Shaping an antibody against a GIY-YIG domain protein

The target is a small GIY-YIG domain-containing protein. The site in question is mostly helical, with hydrophobic side chains lying among charged ones, and the binder is an antibody Fv.

Target sequence: MKQAYIYILFNKPNGTLYVGVTSNLIKRIYEHKNKVADGFTKKYGVDKLGYYEIFDDIENAILRDKQLKGGSRAKKLELIINSNPNWRDLYEDLV

Starting design: VH: EVTLKESGPALVKPTQTLTLTCTFSGFSLSEKKNGVGWIRQPPGKALEWLANINSEDKKYYNPSLKNRLTISKDTSKNQVVLTMTNMDPVDTATYYCARREFGPFNVWGQGTMVTVSS VL: DIQMTQSPSSLSASVGDRVTITCLASEDTNDLLAWYQQKPGKAPKLLIYATDYLQSGVPSRFSGSGSGTDYTLTISSLQPEDFATYYCQQFSIKTPTFGGGTKVEIK

Modelled complex:
């Protein structure tokens, strides 16, 4: 069974956010940190994992990604703060 | 340009404590992406990771050597220090420090040979 | 700990040969695997990171592949300067581990 993920990156608490979807969360976050994944995250230093969700189906992850990208900044902030109020880089828990 | 250099004694007697200093330039441990690690290599043998320290002062040790190792940093001096207690002749090796950028060791020092002998 | 088993431990090859070296992990490394080259008397040099990313300045004849627990370093056409010992290393957990090395010798 292949899992899929949506994730929200940040550069600093209450800072710039980036929403993405992937089938390999750990590698994708590493790619953002090493500045080889996305021009926006490279340019603005958006490389810390603030929030993620796990899906059994890539189609559902893609729908969730579109929902988050179409939603407000306040909604993204709420997702982070509710589960990660101290703005920890959650990547440290996965590696 | 990133560089690292190891310094410390070339000869240590059994049971003594080894202290090695890594002095580096071209990067800072004030930047979250950076870390420094220590790796050793006995003559003719494989690489063995010893310890890492990152910009947030988080420290990680090889489990088989954890009770003998201490790593620390001085960010203002661009230095990382490793101590290893109760040295034994089997600890004879070249000791390297190296920069980590979120994972692999992308720049290495030249290494310093440490011989443990009476 | 994640144990890394590297094979072969040594091999002999001629200039121009295609060389493959394998690295097996005891657990999934999530593609966070590196390859290093070490020549006698010198420090290791990073070649490949995160399975298949070529480090800057490394010739394109070097490539990496694999996923999960199985990884491969390939040299498409061996050159005289490639005779060295090669190490894999996982960095998928906080305590990285190296493979035992593969010595590549001239035939």

Numbering runs sequentially along each chain, without an antibody numbering scheme, and binder positions are marked VH or VL. At the start, VL makes most of the contacts, surrounding target Ile26, Lys27, Tyr30 and Glu31. All structures and binding changes here are computational predictions, not experimental observations. Each variant is made from the working design, the best so far, and its substitutions are kept only if it improves on that design.

What happens with VH K32R and VL Y49I? The predicted effect is strongly negative. VH Lys32 only grazes target Lys48, while VL Tyr49, a framework residue, lies against target Tyr30. Losing that aromatic pairing may be the cost, but the variant has no reliable pose to inspect.

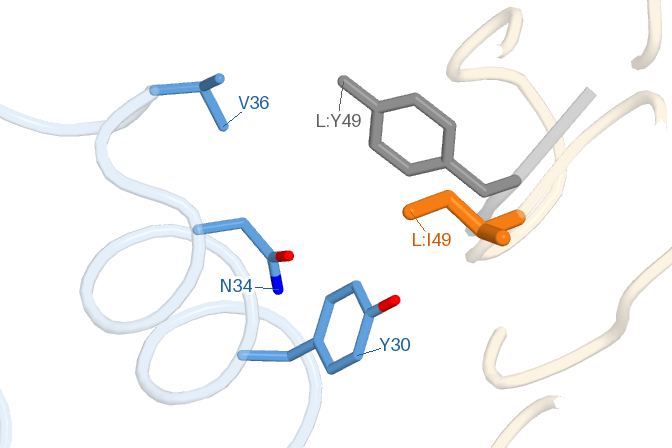
VL Y49I near target Tyr30, Asn34 and Val36, with the old side chain gray, the new one orange and target residues blue. The close-ups each come from a single predicted structure, whose polar contacts are dashed; the discussion ignores those that don't recur across predictions.

How does VH K32R fare alongside VL Y53G? The modelled interaction gets weaker. VL Tyr53, in CDR-L2, hydrogen-bonds to target Glu31 and rests against Glu31 and Val36. Glycine has no side chain for either job, a plausible explanation, although this variant's placement is also uncertain.

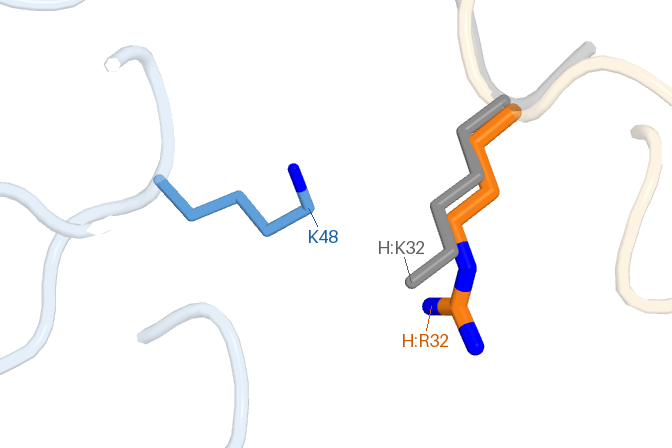
VH K32R near target Lys48, with the variant laid onto the earlier design's pose.

What about VH K33Y with VL N30H? The pair is predicted to boost binding and enters the working design. In CDR-H1, VH Lys33 has no steady partner, whereas tyrosine lies against target Asp47 and hydrogen-bonds to it. VL His30, in CDR-L1, touches target Ile26 as asparagine does, and VH Pro104 loses its contact with target Tyr30. The new hold on Asp47 may explain the gain, though neither substitution is tested alone.

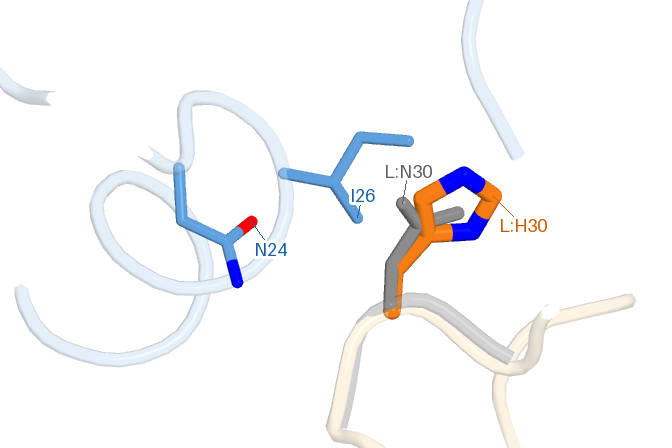
VL N30H beside target Asn24 and Ile26.

What does VL S92L do? Its predicted effect is positive, so it is kept. In CDR-L3, serine just brushes target Val95, while leucine settles against target Ile26. The larger hydrocarbon side chain probably helps by burying more of that hydrophobic residue.

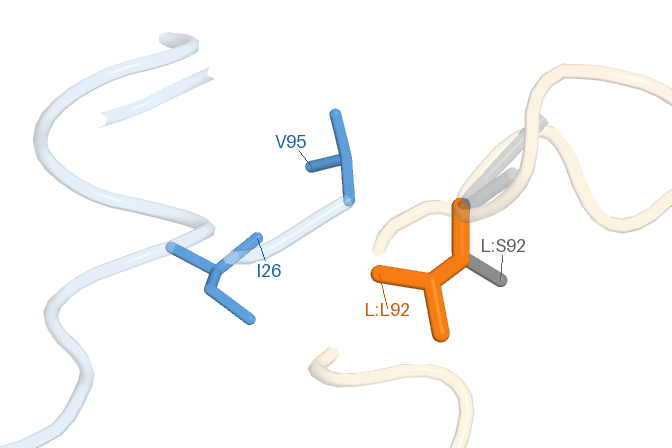
VL S92L with target Ile26 and Val95.

How do VH K32R and VH F102L work together? The modelled interaction gets stronger, and both carry forward. By now VH Lys32 forms a salt bridge with target Asp47. Arginine keeps it and adds contact with target Lys48, despite lying near the positive charges of target Lys33 and Lys48. In CDR-H3, VH Phe102 touches target Lys33, while leucine reaches Tyr30 too. VH Tyr33 also gains contact with target Lys33. The patch seems to fit more closely, but the credit cannot be divided.

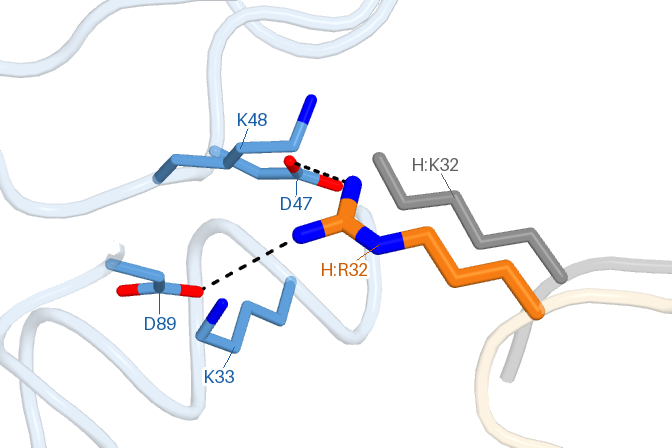
VH K32R among target Lys33, Asp47, Lys48 and Asp89.

What follows from VH L102I and VH G103A? They are predicted to diminish binding. Isoleucine keeps leucine's contacts with target Tyr30 and Lys33 and adds Asn34, while VH position 103 has no steady contact either way. The contacts do not explain the loss; perhaps the substitutions restrict the loop's shape.

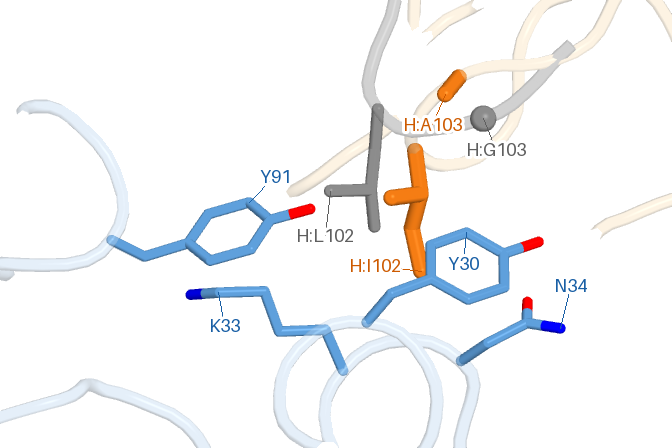
VH L102I and VH G103A with target Tyr30, Lys33, Asn34 and Tyr91.

What if VH Y33W is paired with VL D31Y? The modelled interaction gets much weaker. Tryptophan still touches target Lys33 but loses tyrosine's hydrogen bonds to Lys33 and Asp47. In CDR-L1, VL Tyr31 gains a hydrogen bond to target Asn24 but gives up aspartate's salt bridge with Lys27. The new bond apparently cannot repay those losses.

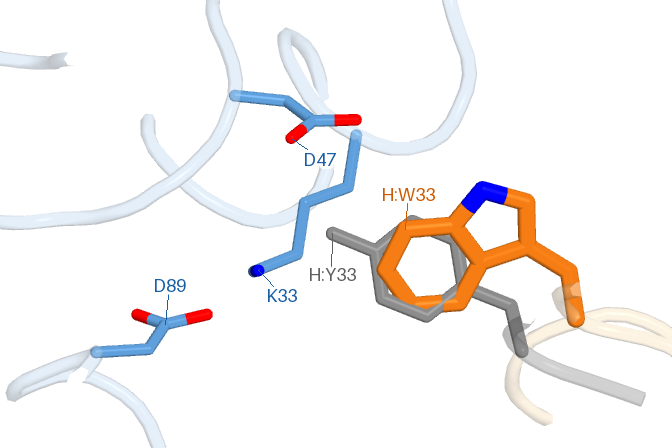
VH Y33W near target Lys33, Asp47 and Asp89.

Where do VL L32V and VL I93M lead? The predicted effect is sharply negative. VL Leu32 sits against target Ile26 and Tyr30, whereas VL Ile93 hardly reaches Val95. Valine may be too short to fill leucine's place, but without a dependable pose that is a guess.

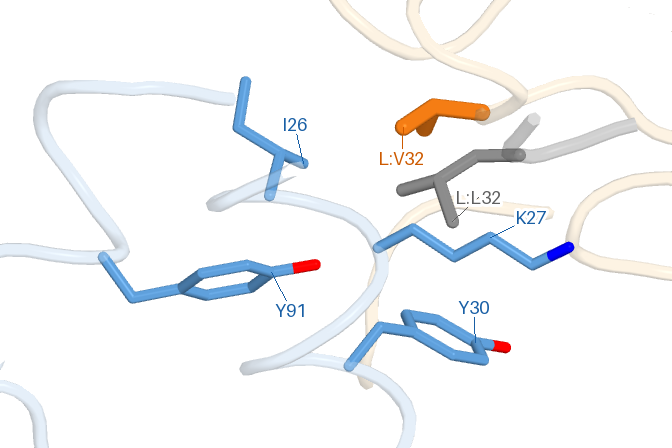
VL L32V with target Ile26, Lys27, Tyr30 and Tyr91.

And VH Y33L with VL Y53F? This pair is predicted to diminish binding greatly. Leucine only skims target Lys33 and Asp47. Phenylalanine stays against target Glu31 and Val36 but cannot hydrogen-bond to Glu31. Both substitutions remove a tyrosine hydroxyl, suggesting that these charged patches need a polar partner.

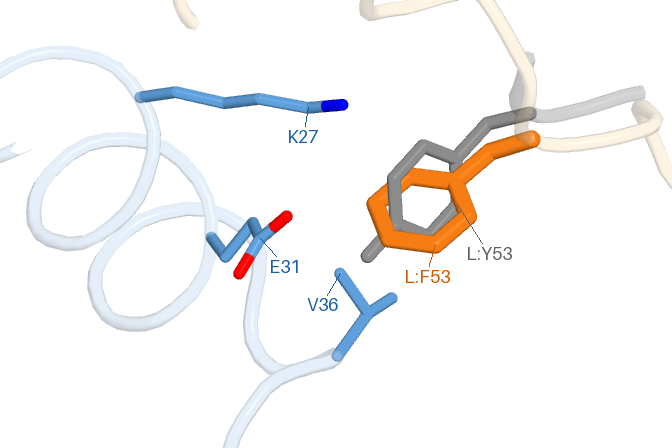
VL Y53F beside target Lys27, Glu31 and Val36.

What comes of VH Y33M plus VL L92Y? The modelled interaction weakens. VL Tyr92 keeps the contact with target Ile26 and hydrogen-bonds to the backbone of target Leu94, and VL Tyr49 gains a bond to target Asn34. Methionine, however, scarcely meets target Lys33 and Asp47, and the lost tyrosine bonds there may outweigh those additions.

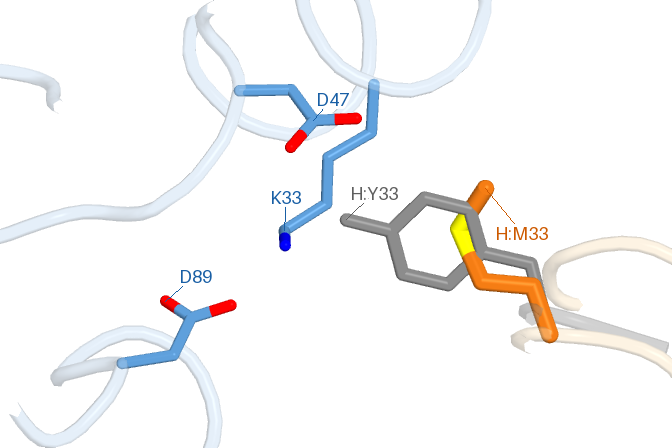
VH Y33M near target Lys33, Asp47 and Asp89.

How about VH R100N and VL T51A? The predicted effect is positive, and both join the working design. Neither arginine nor asparagine at VH position 100, in CDR-H3, holds a steady target contact, and VL Ala51, in CDR-L2, drops threonine's faint touch on target Lys27. Direct contacts leave the gain unexplained, though removing a positive charge could suit this lysine-rich site.

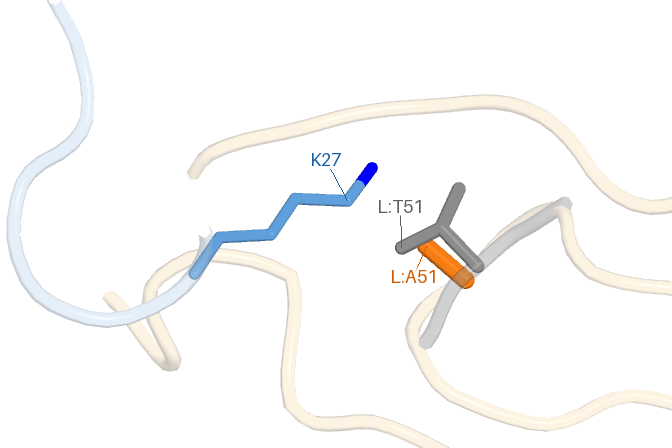
VL T51A beside target Lys27.

What do VL D31Y and VL K94I bring? The modelled interaction becomes far weaker. Tyrosine touches target Asn24 and Lys27 but forfeits the salt bridge to Lys27, and isoleucine loses the one VL Lys94 now makes from CDR-L3 to target Glu92. The backbone hydrogen bond from VL Ala50 to target Lys27 goes too. Uncharged bulk seems a poor replacement for these charge pairs.

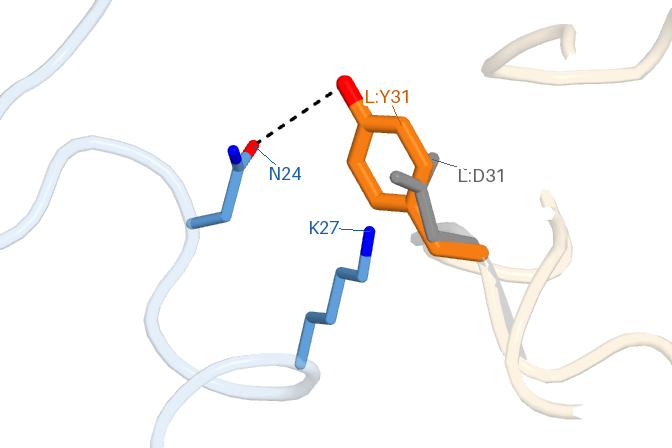
VL D31Y with target Asn24 and Lys27.

What is the result of VH Y33D with VL D52Y? A large drop in binding is predicted. VH Asp33 loses tyrosine's contacts, possibly repelled by target Asp47. In CDR-L2, VL Tyr52 only brushes target Lys27, where aspartate forms a salt bridge. VH Leu102 also leaves target Tyr30, and VL Ala50 loses its bond to Lys27.

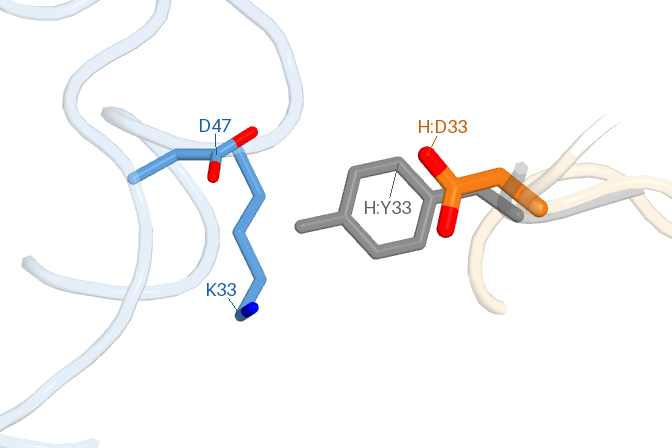
VH Y33D near target Lys33 and Asp47.

How does the design respond to VH Y33H and VL Y49L? The predicted effect is strongly negative. Histidine is polar and aromatic, but hardly reaches target Lys33 and Asp47, probably because it is shorter than tyrosine. VL Leu49 still touches target Tyr30, although losing the ring there may also matter.

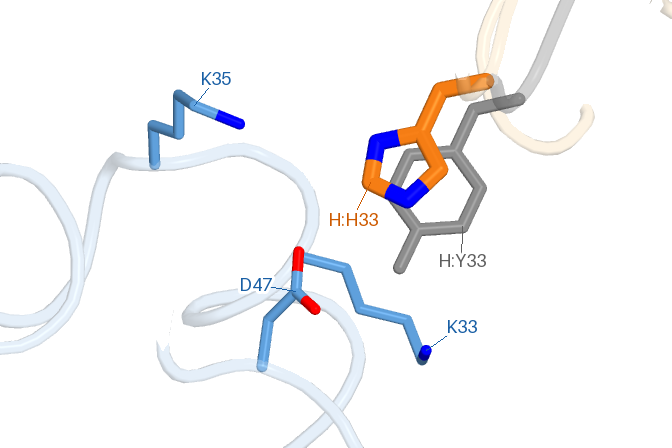
VH Y33H with target Lys33, Lys35 and Asp47.

What happens with VL T29I? Predicted binding is essentially unchanged, so threonine stays. Neither side chain makes steady contact with the target from this CDR-L1 position, which fits the neutral result.

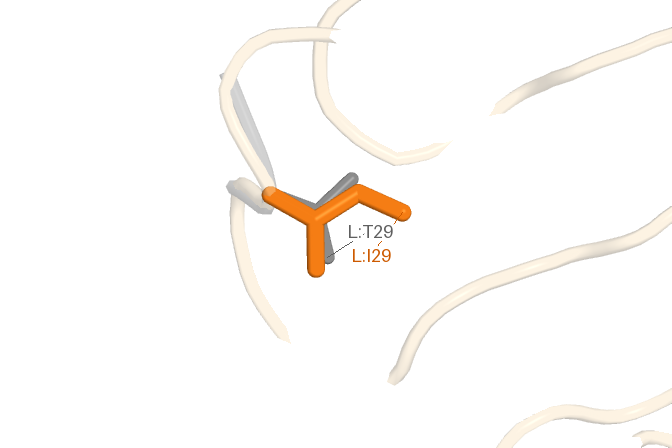
VL T29I, with no target residue close enough to draw.

What about VH R32N together with VH Y33W? The modelled interaction weakens greatly. Asparagine loses arginine's salt bridge with target Asp47, and tryptophan only grazes Lys33 and Asp47, which tyrosine hydrogen-bonds. CDR-H1 thus gives up both holds on Asp47, the likely cause.

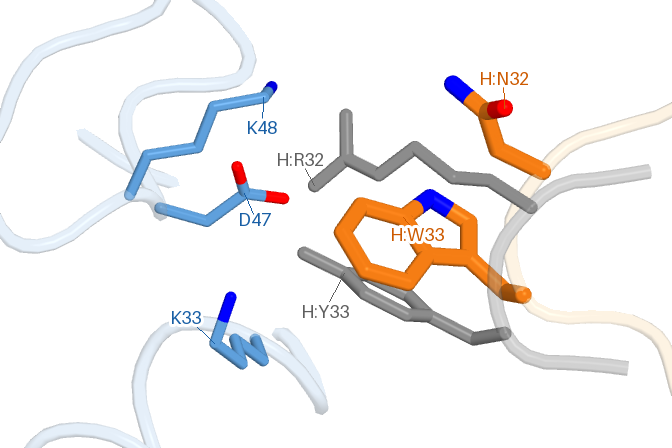
VH R32N and VH Y33W near target Lys33, Asp47 and Lys48.

How does VL F91W fare? It is predicted to diminish binding. Both rings rest against target Tyr30 from CDR-L3, so the contacts offer no clear reason. The larger indole may simply fit less comfortably.

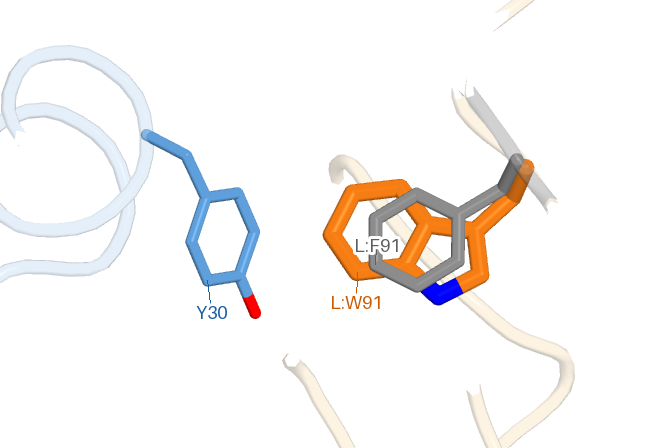
VL F91W beside target Tyr30.

And VL D31K with VL L92I? The predicted effect is negative. Lysine still touches target Lys27, but replaces a salt bridge with neighboring positive charges. Isoleucine preserves leucine's contact with target Ile26, making the charge reversal the likelier cause.

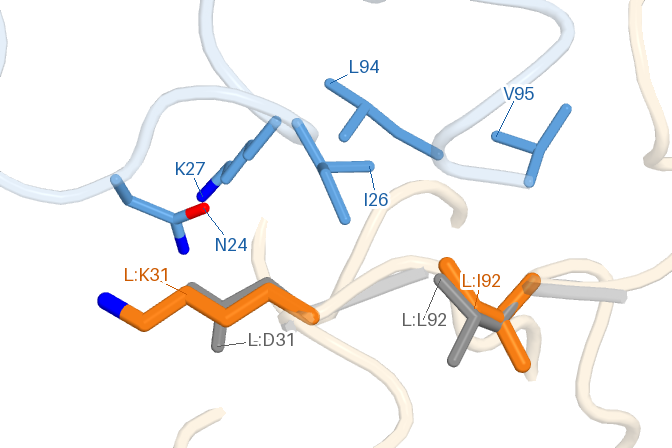
VL D31K and VL L92I with target Asn24, Ile26, Lys27, Leu94 and Val95.

The best design overall carries VH K32R, K33Y, R100N and F102L, with VL N30H, T51A and S92L. Its interface is confidently modelled, and its predicted interaction is much stronger than the starting design's.

Final design: VH: EVTLKESGPALVKPTQTLTLTCTFSGFSLSERYNGVGWIRQPPGKALEWLANINSEDKKYYNPSLKNRLTISKDTSKNQVVLTMTNMDPVDTATYYCARNELGPFNVWGQGTMVTVSS VL: DIQMTQSPSSLSASVGDRVTITCLASEDTHDLLAWYQQKPGKAPKLLIYAADYLQSGVPSRFSGSGSGTDYTLTISSLQPEDFATYYCQQFLIKTPTFGGGTKVEIK

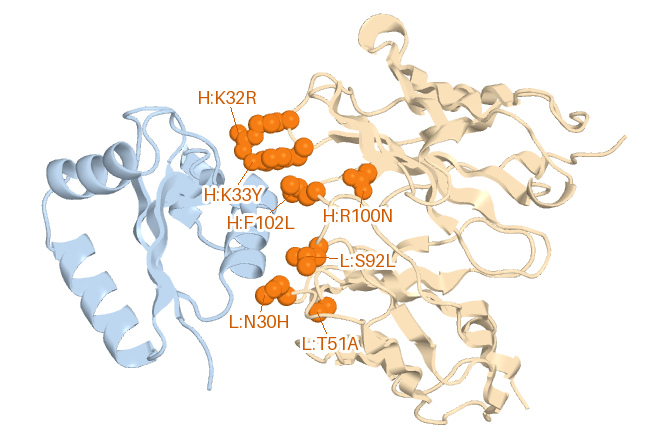
The whole final complex, with the target pale blue, the binder pale orange and side chains that differ from the start as orange spheres.

So what does this target want from a binder? The predictions favor well-fitted nonpolar contacts around target Ile26 and Tyr30, supplied by leucines at VL 32, VL 92 and VH 102 and the rings of VL Tyr49 and VL Phe91. Around these, they favor matched charges: VL Asp31 and VL Asp52 for target Lys27, VL Lys94 for target Glu92, and VH Arg32 for target Asp47. Tyrosine suits places that take both packing and hydrogen bonds, with VH Tyr33 meeting target Lys33 and Asp47, and VL Tyr53 meeting target Glu31.

The predictions argue against replacing those tyrosines, trading salt bridges for bulk, placing a positive charge beside target Lys27, or enlarging VL Phe91. Most substitutions come in pairs, so recurring patterns deserve the most trust, and the most consistent is that every variant replacing VH Tyr33 is predicted to bind more weakly.